# Mutating a nanobody against a minor tail protein

The target was a minor tail protein from Azospirillum baldaniorum: MEGLLPNPYPNIPATPRSTVSAAPRLKFLEYGDGYQQVARDGINALDREMTLVHEYLDSVVAGTLRAFLTANYGQVVTCPTVGDNITRNWLLREWSEQFDGNTSFQFQVKLIETH

The starting nanobody, numbered sequentially along its chain: QVQLVETGGGSVQAGDSLTLSCAASERIFGNNISGWYRQVPGKEREPVAALAGPDGITNYADSVEGRFTISRDNAKNTMYLRMSSLKPEDTAVYYCAAYRRITPYDGTIYWGQGTQVTVSS

Predicted structure:
């Protein structure tokens, strides 16, 4: 896949309703004497999901974001993570739009971390 | 603070072309969504065109699609609006705008001071 670089997610500020969650992958190792140990399941055992919420976008900005999402769904994009601002690789999984009847748009964009 | 300054406005005849420029005091047009808006006195400011990302995704208002072209030159910190086939209804004050994001939550929209475009029939 030489020559395919992830596109950066457009720099639109997200609202505080944006979230990130993390799900560590863990192993539980049981021994014959009932003793358990807990270990990480692999090298990159922390997977994140992020939901970006954008509000009050005008029609041209919303159209631009929609064009980006349509071109990149199911592909890897780069985006800073809400909270820690560390840029990571994400799979652009899905989004929803809402038009509230006063020329403004809301988007919710779901991203799953890739390694 | 980022300052945006529009130039290139003026009075022209219907059917003419103009190119507006928006110069930024620092690098802002790379991966930020930026664009052009216009306002006719007594009406709300309306979106005209926007541009985002390194691959240059663009979007236009229906009223200007096919006649206006937004572009940028990141080395010069400048965004452009090439307006062709101008009509009297394109008469307005044109503003450039850009989002600046400091963190995913924290950002602002910077606006220029505006440049007048007047199209006579």
């Amino acid at each position: 896949m030489e020559g395919l670089l992830p596109n950066p997610y457009p720099n639109i500020p997200a609202t505080p309703r944006s979230t990130v969650s993390a799900a560590p992958r863990l192993k539980f190792l049981e021994y014959g004497d009932g003793y358990q140990q807990v270990a990480r399941d692999g090298i990159n055992a922390l997977d994140r999901e992020m939901t970006l919420v954008h509000e009050y976008l005008d029609s041209v900005v919303a159209g631009t974001l929609r064009a980006f999402l349509t071109a990149n769904y199911g592909q890897v994009v780069t985006c800073p993570t809400v909270g820690d601002n560390i840029t990571r690789n994400w799979l652009l999984r899905e989004w929803s739009e809402q038009f509230d009847g006063n020329t403004s748009f809301q988007f919710q964009v779901k991203l799953i971390e890739t390694h | 603070q980022v300052q945006l300054v529009e130039t290139g406005g003026g009075s022209v005849q219907a059917g003419d072309s103009l190119t507006l420029s928006c110069a930024a005091s620092e690098r802002i047009f790379g991966n930020n969504i930026s664009g052009w808006y216009r306002q006719v006195p007594g009406k709300e400011r309306e979106p005209v065109a926007a541009l985002a990302g390194p691959d240059g995704i663009t979007n236009y208002a229906d009223s200007v699609e096919g006649r206006f072209t937004i572009s940028r030159d990141n080395a010069k910190n400048t965004m452009y609006l090439r307006m062709s086939s101008l009509k009297p209804e394109d008469t307005a004050v044109y503003y450039c705008a850009a989002y600046r994001r400091i963190t995913p939550y924290d950002g602002t929209i910077y606006w220029g001071q505006g440049t007048q475009v007047t199209v006579s029939s």

All structures and effects on binding described here were computed, and none was measured.

## Trial 1: N31W

Predicted binding by the N31W variant resembled that of the starting design, which remained the parent. In CDR1, N31 had rested against target P8 and made a main-chain hydrogen bond with target N11. Tryptophan kept the P8 contact but lost the bond, and its large ring brought no net benefit.

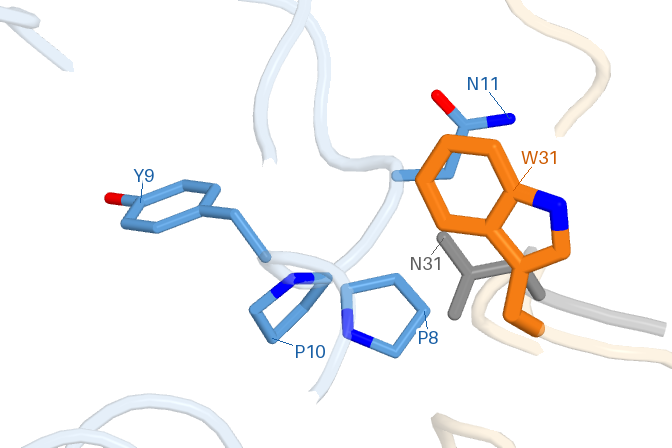
N31W beside target P8, P10 and N11, with the old side chain gray, the new one orange and target residues blue. Dashes in these pictures mark polar contacts in a single prediction; the description keeps to bonds found in a majority of the models.

## Trial 2: I33S+P104L

With I33S+P104L, predicted affinity fell, and the pair was dropped. I33 in CDR1 had sat among target P10, I12, V61 and T64, while P104 in CDR3 lay against target P80 and V82. The variant could not be placed confidently. Serine would leave the first, largely nonpolar patch poorly filled, although this trial could not separate the two mutations.

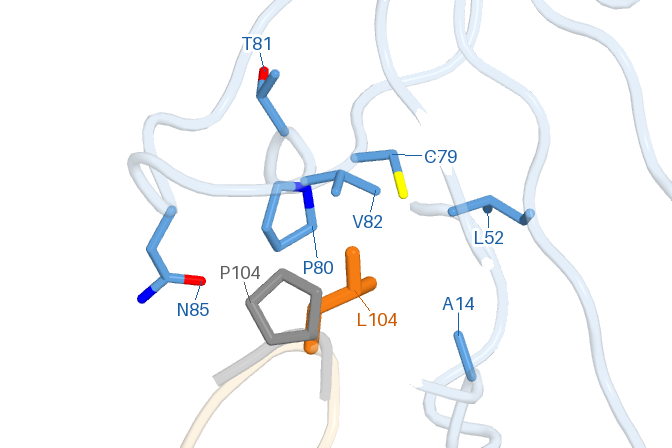
P104L with target A14, P80, V82 and N85.

## Trial 3: I33V+A50E

I33V+A50E appeared to impair binding in the model and was set aside. Again there was no reliable pose. Valine shortened the side chain facing target I12 and V61, and glutamate put a charge where A50 of CDR2 had touched target V60, not far from the acidic target D58. Either could have been responsible.

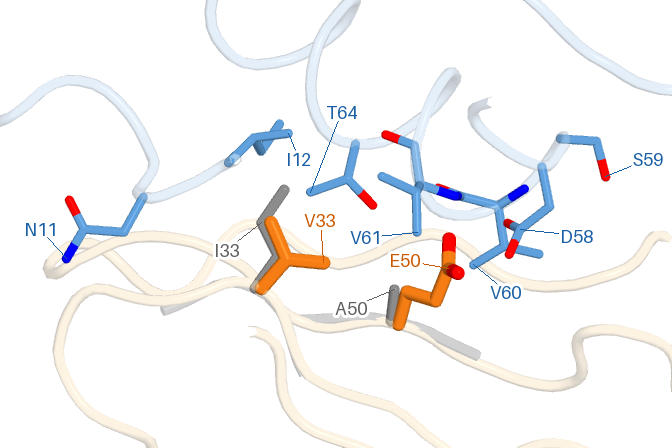
I33V+A50E laid onto the parent's pose, with target I12, D58, V60 and V61.

## Trial 4: I33D+I102F

The I33D+I102F variant showed poorer predicted binding and was discarded. Its placement was uncertain too. I102 in CDR3 had only grazed target N85, whereas I33 was well surrounded, so I suspect the cost of burying aspartate against target I12 and V61. The phenylalanine may also have contributed.

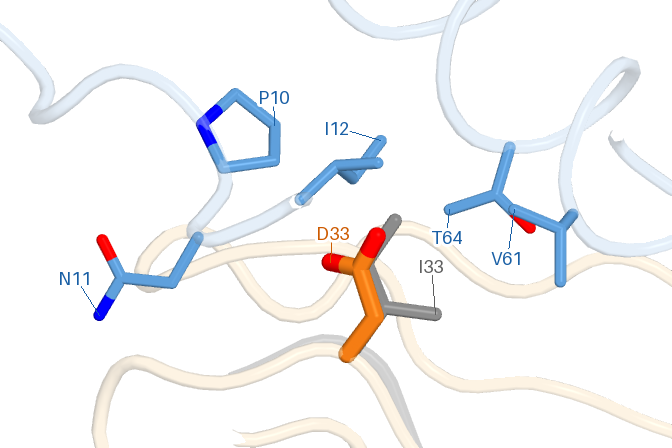
I33D laid onto the parent's pose, among target P10, I12, V61 and T64.

## Trial 5: A52L

Computed binding by the A52L variant surpassed that of the parent, which it replaced. Alanine at this CDR2 position had scarcely reached target T64. Leucine extended to target P10 and F68, probably filling a nonpolar gap between the target's early loop and its helix. Nearby, binder D55, I57 and N59 gained contacts along that helix.

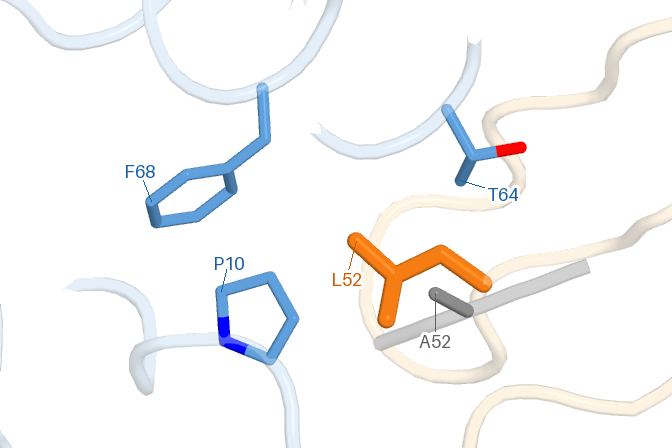
A52L with target P10, T64 and F68.

## Trial 6: Y105L

With Y105L, modelled affinity rose, and the mutation was carried forward. The CDR3 tyrosine had lain against target T15, P16 and V82; leucine kept these and added target A14. A compact aliphatic group may suit this loop surface better than a phenol. Binder R101 also moved its hydrogen bond from the main chain of target I12 to that of P10 and gained contact with P80.

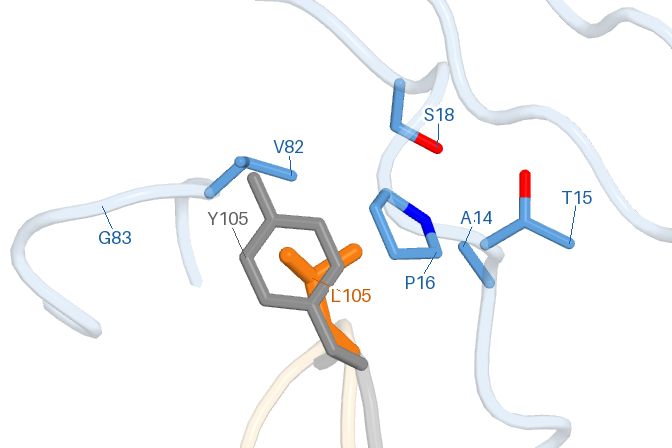
Y105L against target A14, T15, P16 and V82.

## Trial 7: N31T+P104L

N31T+P104L was predicted to improve binding and gave the next parent. Binder N31 had by now only brushed target P8 and N11, whereas T31 formed a backbone hydrogen bond to N11. Binder L104 retained proline's contacts with target P80 and V82 and reached the target's L52. Its backbone bonded to target N85, replacing proline's bond with A14.

The added nonpolar contact was a plausible source of the gain, though neither mutation was tested alone. Since P104L was accommodated here, I33S became the likelier culprit in trial 2.

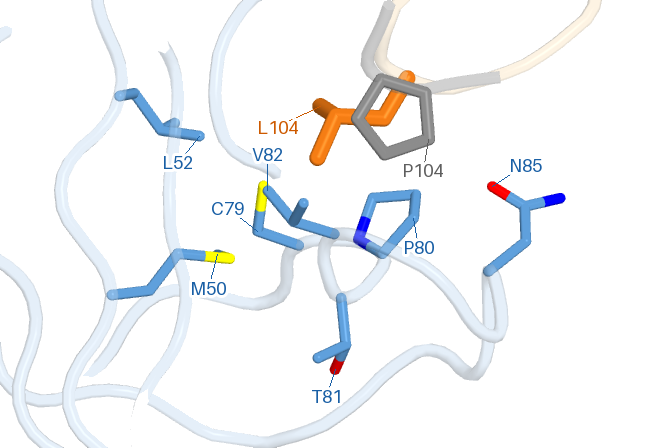
P104L with target L52, P80, V82 and N85.

## Trial 8: T31S

The T31S variant showed essentially unchanged predicted binding, so threonine stayed. Both residues made the same backbone hydrogen bond to target N11. Together with the tryptophan result, this suggested that the side chain at binder position 31 mattered little.

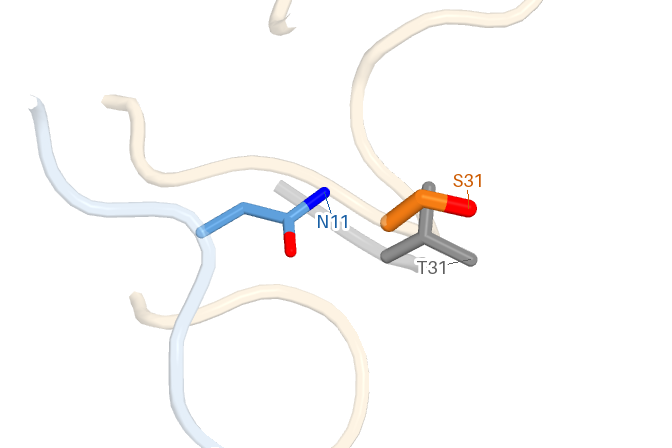
T31S next to target N11.

## Trial 9: N59V

Modelled binding by the N59V variant trailed that of the parent, and asparagine was retained. N59 in CDR2 had lain against V60 and G63 of the target helix. Valine kept both and added target T64, but binder A50 lost target V61, binder L52 lost target I12, and hydrogen bonds around CDR1 rearranged. A branched, nonpolar group may have sat awkwardly on the helix, though the contacts alone did not settle this.

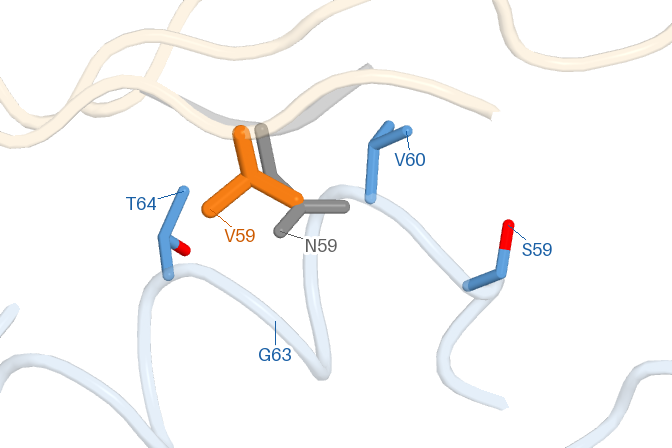
N59V against target V60, G63 and T64.

## Trial 10: P54A+D55S

With P54A+D55S, computed affinity increased, and the pair joined the parent. In CDR2, P54 had pressed against target P8 and D55 against target F68; the smaller replacements hardly touched either. Binder L52 exchanged target F68 for T64, and binder N59 gained a hydrogen bond to the main chain of target V60. Removing a rigid ring and a charge beside an aromatic residue may have let the loop settle, but neither mutation could be credited individually.

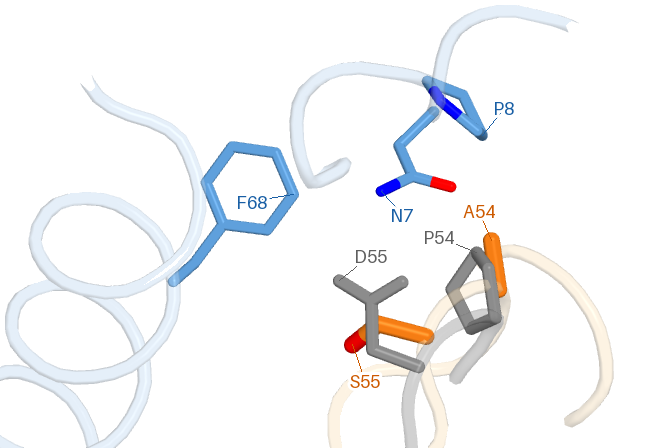
P54A+D55S near target N7, P8 and F68.

## Trial 11: N59L

N59L appeared to impair modelled binding severely and was rejected. Binder N59 had been bonded to the backbone of target V60 while lying over G63 and T64, and the leucine variant had no dependable pose. Leucine is close to asparagine in size but has no polar group, so this stretch of exposed helix backbone may prefer a polar partner.

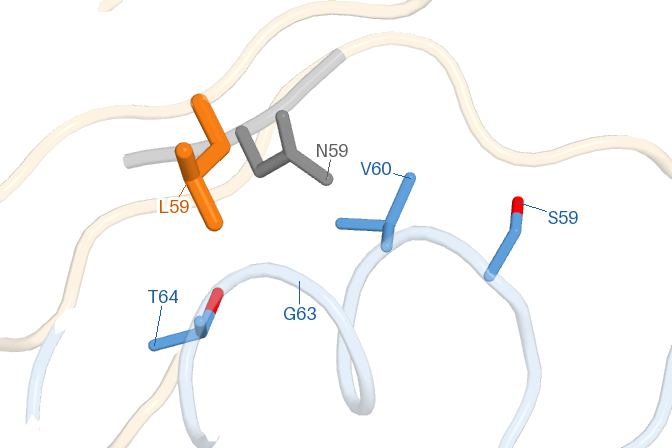
N59L with target V60, G63 and T64.

## Trial 12: L104Y

The L104Y variant showed weaker predicted binding, and leucine stayed. Tyrosine preserved the contact with target V82 and the backbone bond to target N85, but lost leucine's packing with target P80 and T81. The long, flat ring probably could not occupy the same niche. Binder N59 also lost its hydrogen bond to target V60.

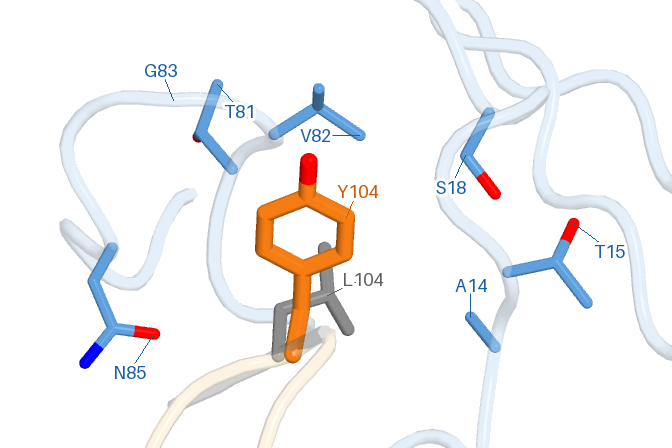
L104Y near target T81, V82 and N85.

## Trial 13: I33R

Predicted binding by the I33R variant fell far below that of the parent, which was kept. Binder I33 had packed against target I12 and V61 and shared a main-chain hydrogen bond with target N11. With arginine, no pose could be trusted. This single mutation isolated position 33, and suggested that its nonpolar surroundings could not accommodate a long, charged side chain.

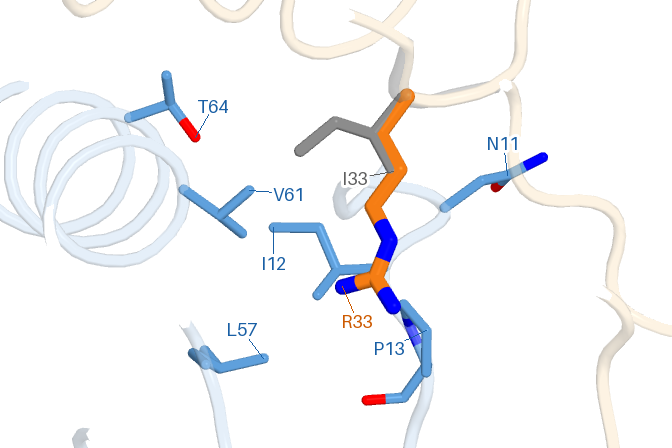
I33R laid onto the parent's pose, with target N11, I12, V61 and T64.

## Trial 14: Y99L+I102K

With Y99L+I102K, predicted affinity stayed about where it was, and the parent stood. In CDR3, Y99 had covered target N11, I12 and P13, while leucine reached only P13. Neither isoleucine nor lysine at binder position 102 held a steady contact. Binder N32 and I33 lost their hydrogen bonds to target N11, and binder N59 its bond to target V60. In possible compensation, binder R101 reached target P13 and binder L104 gained a main-chain bond with target A14.

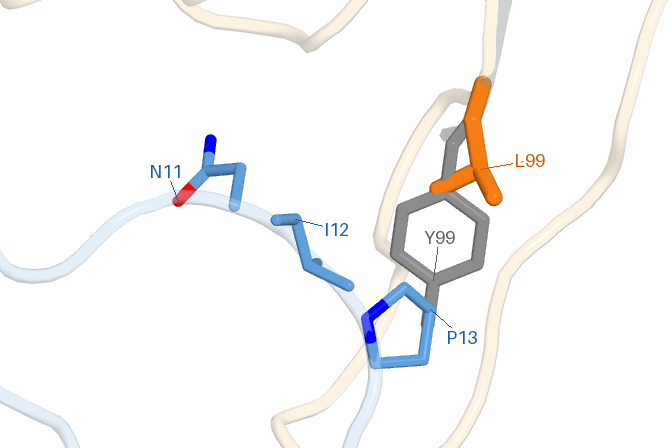
Y99L with target N11, I12 and P13.

## Trial 15: N59S+Y99L

N59S+Y99L appeared to have little effect on computed binding and was not adopted. Binder L99 again touched only target P13, with similar shifts in CDR1 and CDR3. Serine at binder position 59 lay against target V60, G63 and T64 without asparagine's hydrogen bond. That bond therefore seemed dispensable, at least alongside Y99L, and being small and polar may have been enough.

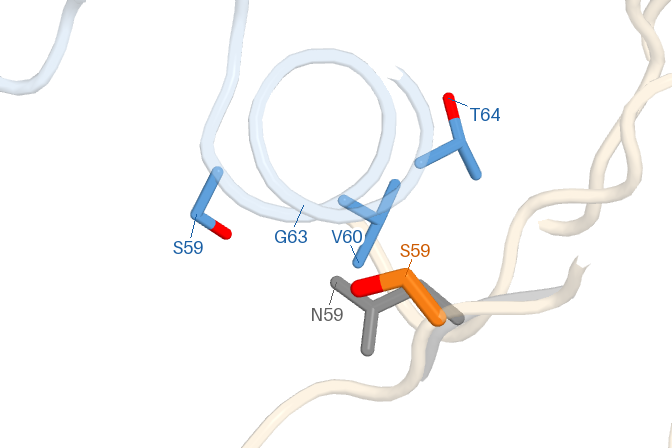
N59S against target V60, G63 and T64.

## Trial 16: N59Y

The N59Y variant showed poorer modelled binding and was not kept. Tyrosine touched target V60, G63 and T64 but made no hydrogen bond to V60. Binder I33 lost its bond with target N11, and binder Y99 lost contact with target N11 and I12. Despite its hydroxyl, the bulky, mostly nonpolar side chain may have nudged the binder out of its seat.

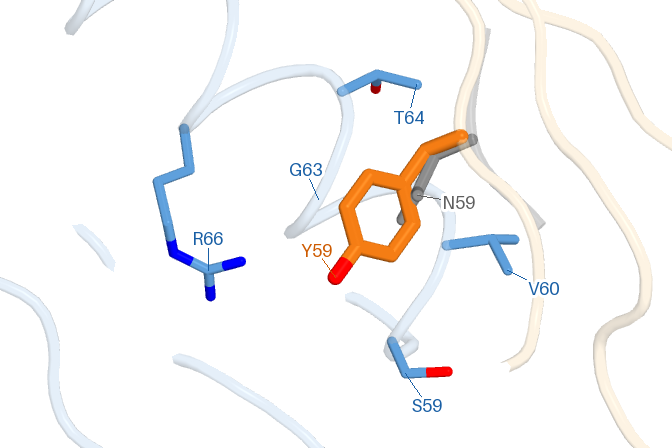
N59Y with target V60, G63, T64 and R66.

## What the predictions favored

The best design was the one from trial 10, carrying N31T+A52L+P54A+D55S+L104+L105 changes (the last two being P104L and Y105L). It had a confidently modelled interface and far better predicted binding than the start.

Its sequence: QVQLVETGGGSVQAGDSLTLSCAASERIFGTNISGWYRQVPGKEREPVAALLGASGITNYADSVEGRFTISRDNAKNTMYLRMSSLKPEDTAVYYCAAYRRITLLDGTIYWGQGTQVTVSS

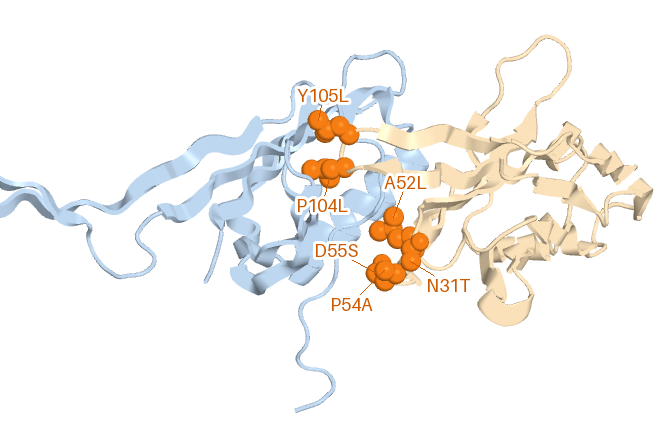
The final complex, with the target pale blue, the binder pale orange and the side chains that differ from the start as orange spheres.

Against this target, the predictions favored medium-sized aliphatic side chains at four binder positions: I33 against target I12 and V61; L52 against target P10, I12 and T64; L104 against target P80, T81 and V82; and L105 beside target A14. At binder position 59 they favored a small polar residue on the target helix, and at 54 and 55 a small, uncharged pair.

Binder N32 and R101 hydrogen-bonded to target N11, framework Y37 and P47 met target D58, and binder A50 and I57 lay along the helix, though none of these was tested alone. Binder position 31 was permissive, and leucine at 99 and lysine at 102 were tolerated together.

The modelling argued against replacing binder I33, especially with a charged residue, against valine, leucine or tyrosine at position 59, and against tyrosine in place of leucine at 104 or 105.